The starting design is a 64-residue minibinder that lays two helices against ribonuclease VapC from an Acidobacteriota bacterium. All structures and effects here come from prediction, and real binding may differ.

Target: MPHSTTEAAGVRYIESSALVAALLESDSDALKSLRTRGWKVTSALTIAETARAILRARATARLAADDERAAVRALRRFELRCYVVDVTDAVLARVRRPFPVEPIRTLDAVHLATTELLGEPPSLVVMVTRDTRVRENAEALGYAVE

Starting design: DIEEYFEERAERFERMLERMIENFLEDGSPDPEDVEEFLESLEEQVDEFRKFMLARYEEFKEEQ

The binder's first helix reaches target Trp39, Tyr83 and Glu120, while its second runs from target Arg77, Leu80 and Arg81 to Ala9, Gly10 and Leu124. Each mutant is compared with the baseline, the best design so far. Mutations always name binder residues.

Problem: In the first helix, Glu11 has no steady target contact and Met16 packs against target Trp39 and Tyr83. Does Glu11Ala/Met16His show enhanced predicted affinity over the baseline?

Solution: Yes, greatly enhanced, and this mutant becomes the baseline. His16 keeps the Tyr83 contact and hydrogen-bonds to the target's Cys82 backbone, while binder Gln45 gains a bond to the Leu80 backbone. Ala11 stays clear. Better polar pairing may help, but neither mutation is tested alone.

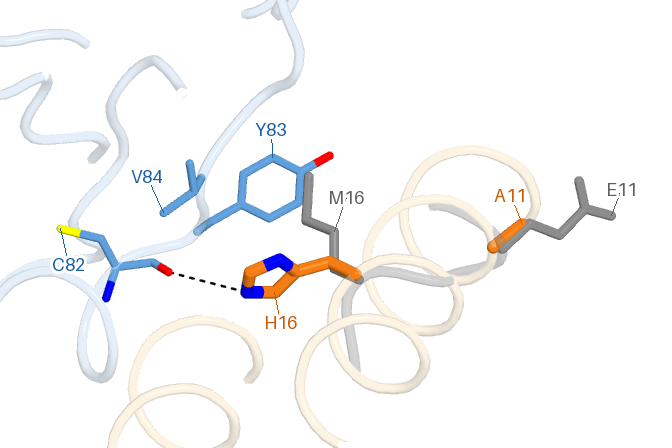
Glu11Ala/Met16His near target Cys82, Tyr83 and Val84, with the old binder overlaid on the new pose, old side chains gray, new ones orange and target residues blue. The close-ups each come from a single predicted structure, whose polar contacts are dashed; the text follows the consensus of the predictions, so the two can differ.

Problem: In the second helix, Glu44 forms a salt bridge with target Arg81, and Glu48 forms one with target Arg37 while touching Gly38 and Trp39. Does Glu44Ser/Glu48Ser impair predicted binding?

Solution: Yes, it is impaired. Ser44 loses steady contact and Ser48 keeps only Trp39. Short, neutral serines probably cannot replace acids facing arginines.

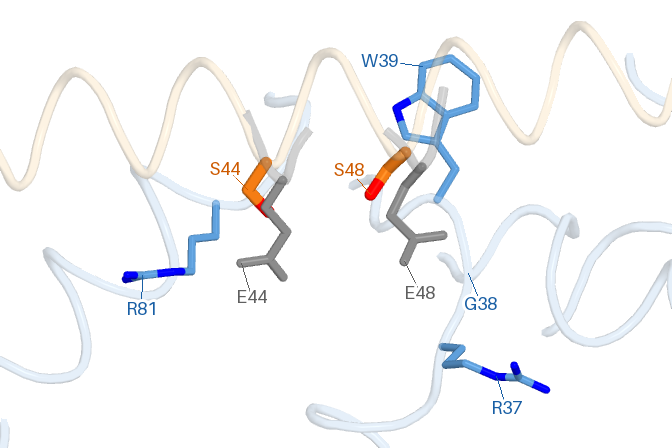
Glu44Ser/Glu48Ser with target Arg37, Gly38, Trp39 and Arg81.

Problem: Consider Phe38Leu, which replaces a second-helix ring resting on target Leu80. Does it raise, lower or preserve predicted binding?

Solution: It lowers it sharply. Leu38 only grazes Leu80, and binder Gln45 loses its hold on target Cys82. Leucine is hydrophobic too, but seems too small to fill this space.

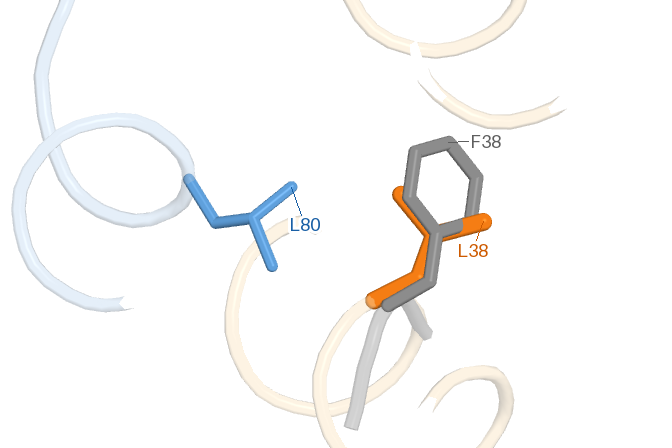
Phe38Leu beside target Leu80.

Problem: Binder Glu37 pairs with target Arg77. Further along the second helix, Arg56 pairs with target Glu120 and packs against Pro121 and Leu124. Does Glu37Ala/Arg56Asp enhance predicted affinity?

Solution: No, it is greatly diminished, and the binder sits differently. Ala37 merely brushes target Arg77 and Leu80, and Asp56 meets target Pro2. Losing both salt bridges and the Arg56 packing may unseat the helix.

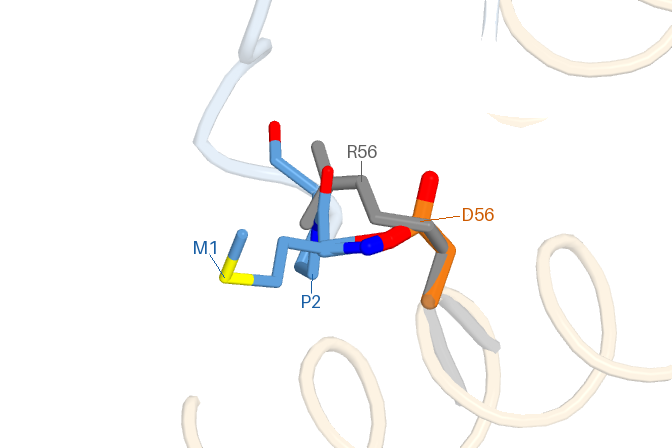
Arg56Asp with target Met1 and Pro2, the old binder overlaid on the new pose.

Problem: Binder Glu48 pairs with target Arg37, while Phe52, a turn away, nestles among target Gly10, Val11, Trp39, Glu120 and Leu124. Does Glu48Gln/Phe52Met impair modelled binding?

Solution: Yes, severely. Gln48 bonds to the target's Gly38 backbone but forms no salt bridge, and Met52 misses Trp39. Binder His16 and Gln45 also release the target's Cys82 backbone. The lost charge, the lost ring or both could be responsible.

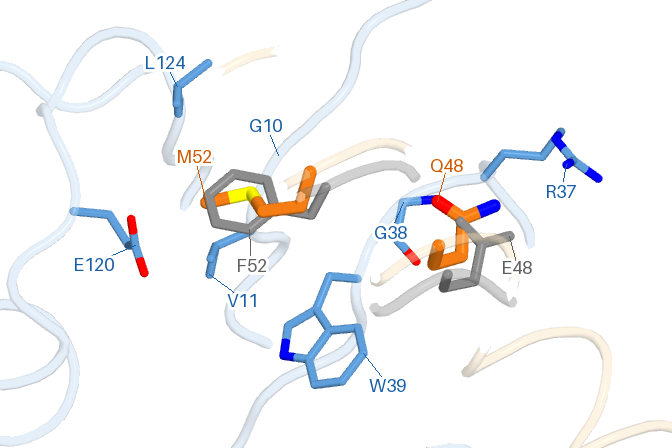
Glu48Gln/Phe52Met with target Gly10, Val11, Arg37, Gly38, Trp39, Glu120 and Leu124.

Problem: Consider Glu37Met/Arg56Gln, which puts neutral side chains at the salt bridges to target Arg77 and Glu120. Does it raise, lower or preserve expected binding?

Solution: It lowers it greatly, again with a changed pose. Met37 packs against target Arg77 and Leu80, but Gln56 finds no steady partner. The added hydrophobic contact apparently cannot make up for what the two charged residues provide.

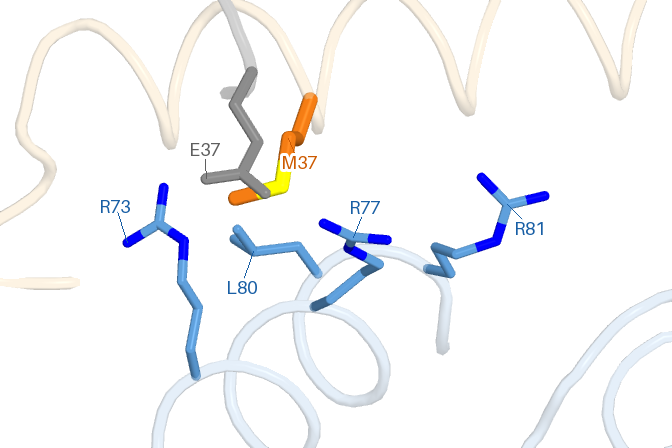
Glu37Met with target Arg73, Arg77, Leu80 and Arg81.

Problem: Arg12, in the first helix, bonds to the target's Leu118 backbone, and Arg56 contacts target Glu120, Pro121 and Leu124. Does Arg12Ile/Arg56Trp enhance predicted affinity?

Solution: No, it is comparable, so the baseline stays. Ile12 packs against target Tyr83, and Trp56 covers Pro121 and Leu124 without a salt bridge. Bulk against this patch may therefore serve in place of charge at position 56.

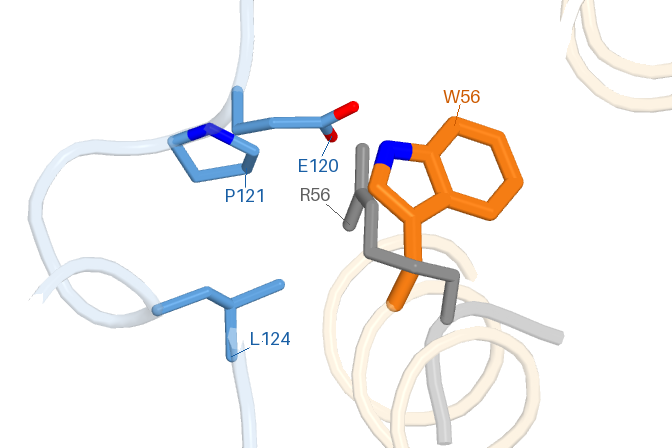
Arg56Trp with target Glu120, Pro121 and Leu124.

Problem: His16 contacts target Cys82 and Tyr83, and Glu59, late in the second helix, rests on target Leu124. Does His16Phe/Glu59Gln impair predicted binding?

Solution: No, it is left intact, and the baseline stands. Phe16 trades the hydrogen bond for packing on target Tyr83 and Val84, binder Arg19 bonds to the Val84 backbone, and Gln59 skims Leu124. The histidine's bond appears replaceable.

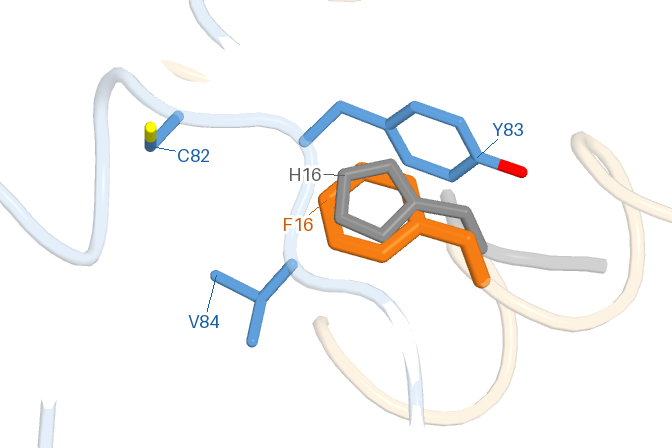
His16Phe with target Cys82, Tyr83 and Val84.

Problem: Consider Asp27Glu/Glu59Leu. Asp27, in the first helix, hardly reaches target Arg76, and Glu59 lies against target Leu124. Does the pair raise, lower or preserve computed binding?

Solution: It raises it, and both mutations join the baseline. Glu27, one carbon longer, forms a salt bridge with Arg76. Leu59 packs against target Pro121 and Leu124, a nonpolar surface that should suit it better than an acid. Either could account for the gain.

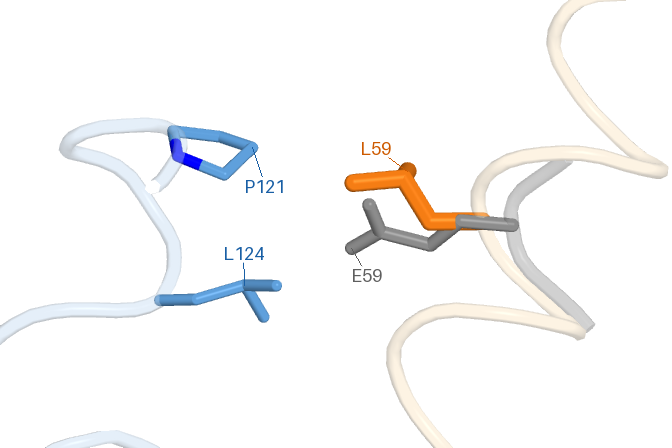
Glu59Leu with target Pro121 and Leu124.

Problem: Binder Arg12 now only grazes target Tyr83, Leu117 and Leu118. Does Arg12Ala enhance predicted affinity?

Solution: No, it is comparable, and Arg12 stays. Ala12 just brushes Tyr83, suggesting that the long side chain contributes little.

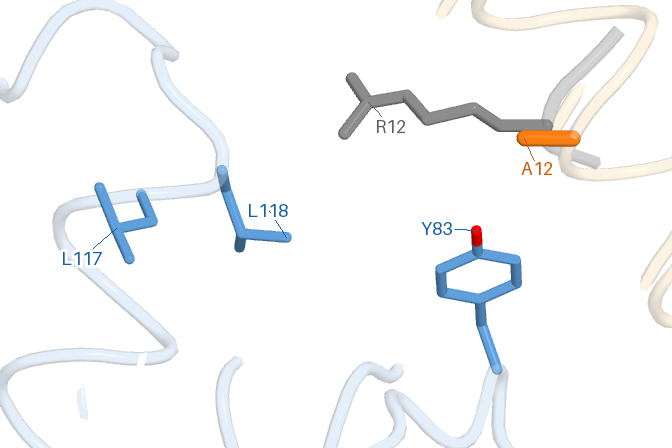
Arg12Ala with target Tyr83, Leu117 and Leu118.

Problem: Arg12Lys keeps a positive charge at the same lightly touching position. Does it impair modelled binding?

Solution: No, it is left intact, and the baseline is unchanged. Lys12 also makes only faint contact with target Tyr83. This position seems indifferent to size and charge.

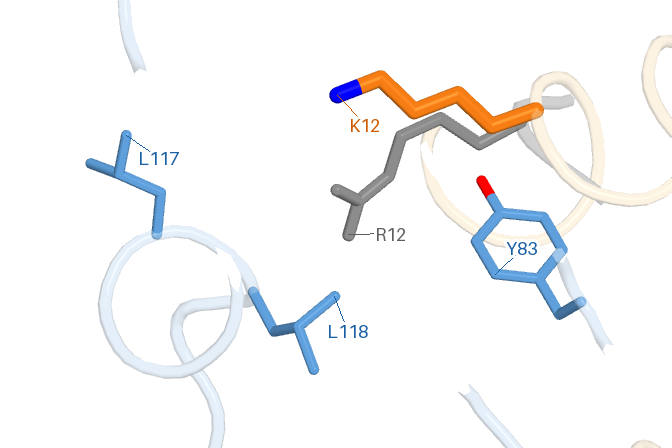
Arg12Lys with target Tyr83, Leu117 and Leu118.

Problem: Consider Gln45Phe/Phe52Lys. In the second helix, Gln45 bonds to the backbone of target Leu80 and Cys82, and Phe52 fills the site between target Val11, Trp39 and Leu124. Does this raise, lower or preserve predicted binding?

Solution: It lowers it steeply. Phe45 packs against Trp39 but cannot make those bonds. Lys52 pairs with target Glu120 yet leaves Gly10 and Leu124. Binder Met20, Phe38 and Ser41 all slip off Leu80, so the new salt bridge probably comes at the expense of overall fit.

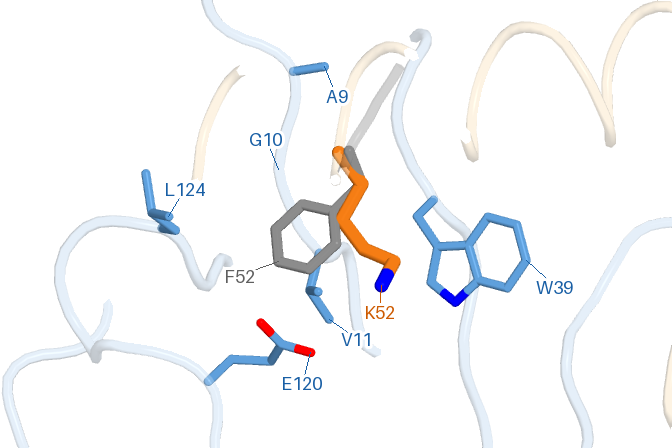
Phe52Lys with target Ala9, Gly10, Val11, Trp39, Glu120 and Leu124.

Problem: First-helix Arg9 pairs with target Glu120 and bonds to the Leu118 and Gly119 backbone. Second-helix Phe49 rests on target Trp39. Does Arg9Lys/Phe49Trp enhance expected affinity?

Solution: No, it is diminished. Lys9 drops the Gly119 bond, although both position 12 single mutants lose that harmlessly. Trp49 still touches Trp39, but binder His16 and Gln45 lose their bonds to target Cys82. The larger ring may disturb its neighbours, though it is not tested alone.

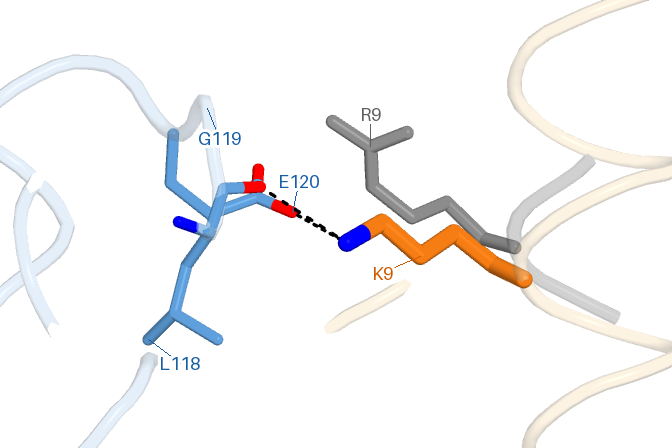
Arg9Lys with target Leu118, Gly119 and Glu120.

Problem: Binder Glu44 packs against target Arg81 and forms a salt bridge with it. Does Glu44Lys impair predicted binding?

Solution: Yes, it is impaired. Lys44 puts a positive charge beside Arg81, probably turning attraction into repulsion. This agrees with the earlier serine mutant, which also lacks the acid.

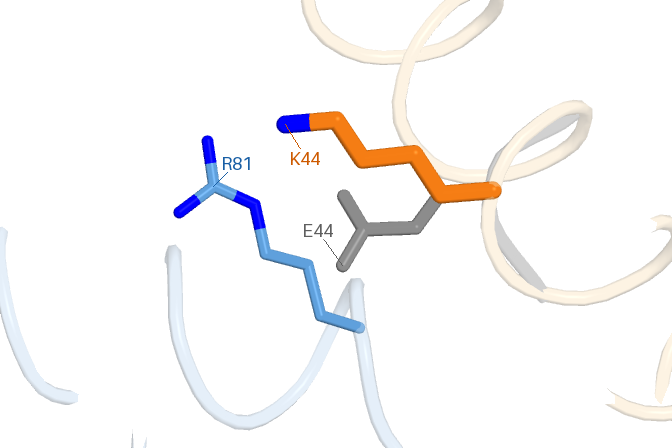
Glu44Lys beside target Arg81.

Problem: Consider Lys51Ala, at a second-helix lysine lying close to target Arg37. Does it raise, lower or preserve modelled binding?

Solution: It raises it, and Ala51 enters the baseline. The alanine makes no steady contact, while binder Arg56 gains packing on target Leu124. The likely benefit is relief from repulsion between like charges.

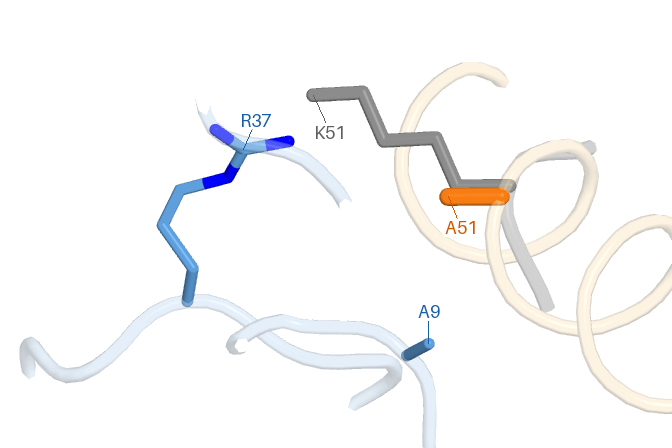
Lys51Ala with target Ala9 and Arg37.

Problem: In the second helix, Ala55 sits against target Ala9, and Glu58 has no steady target contact. Does Ala55Ile/Glu58Lys enhance predicted affinity?

Solution: No, it is greatly diminished. Ile55 touches target Ala9 and Leu124, and Lys58 stays clear. Binder Arg56 loses Leu124, and Ser41 and Glu44 loosen their hold on target Arg81. The branched isoleucine may crowd a tight spot, though the charge reversal could also matter.

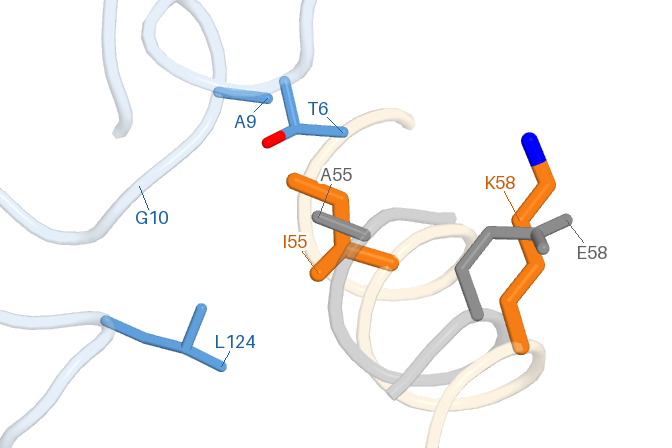
Ala55Ile/Glu58Lys with target Thr6, Ala9, Gly10 and Leu124.

Problem: Gln45 holds the backbone of target Leu80 and Cys82, and Phe52 packs into the site beside target Trp39. Does Gln45His/Phe52Met impair computed binding?

Solution: Yes, severely. His45 only grazes Trp39, and Met52 keeps Trp39 alone. Binder Met20, Phe38 and Ser41 again leave Leu80, as with Phe45. This suggests that Gln45 helps seat that region, although position 52 changes in both mutants.

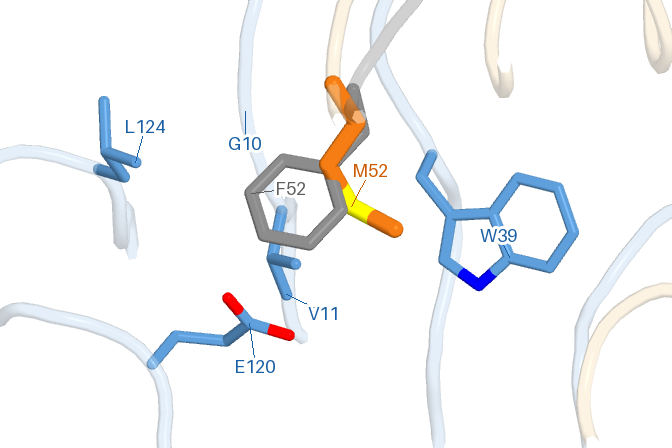
Phe52Met with target Gly10, Val11, Trp39, Glu120 and Leu124.

Problem: Consider Phe13Arg/Arg19Leu in the first helix. Phe13 packs against target Trp39 and Tyr83, while Arg19 has no steady partner. Does it raise, lower or preserve predicted binding?

Solution: It lowers it greatly. Neither new residue makes steady contact, and binder Met20 leaves target Leu80. Losing the aromatic packing is the likelier cause, though the mutations are not separated.

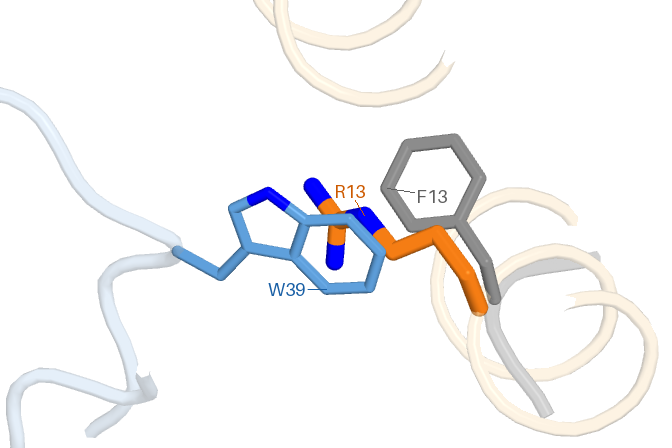
Phe13Arg near target Trp39, the old binder overlaid on the new pose.

The best design carries Glu11Ala/Met16His/Asp27Glu/Lys51Ala/Glu59Leu. Its interface is confidently modelled, and it is predicted to bind far better than the starting design.

Final design: DIEEYFEERAARFERHLERMIENFLEEGSPDPEDVEEFLESLEEQVDEFRAFMLARYELFKEEQ

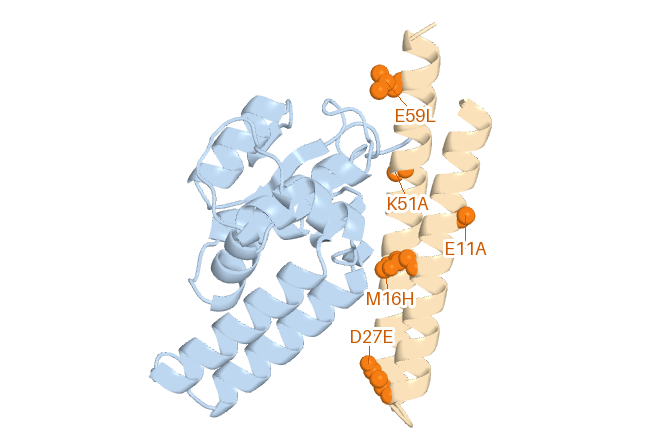
The whole final complex, with the target pale blue, the binder pale orange and side chains that differ from the start as orange spheres.

The predictions favor a binder with an aromatic core: Phe38 on target Leu80, and Phe13, Phe49 and Phe52 around target Trp39. They favor Gln45 against the target backbone, a ring at position 16 beside target Tyr83, and a small residue at 55. Target Pro121 and Leu124 suit leucine at binder position 59 and arginine or tryptophan at 56. Around this core, binder glutamates 27, 37, 44 and 48 meet target Arg76, Arg77, Arg81 and Arg37, while binder Arg9 meets target Glu120. Position 12 is permissive.

Much of this rests on paired mutations. The clearest single-mutation lessons are to avoid shrinking Phe38 and to avoid positive charges at binder positions 44 and 51, where they face the target's arginines.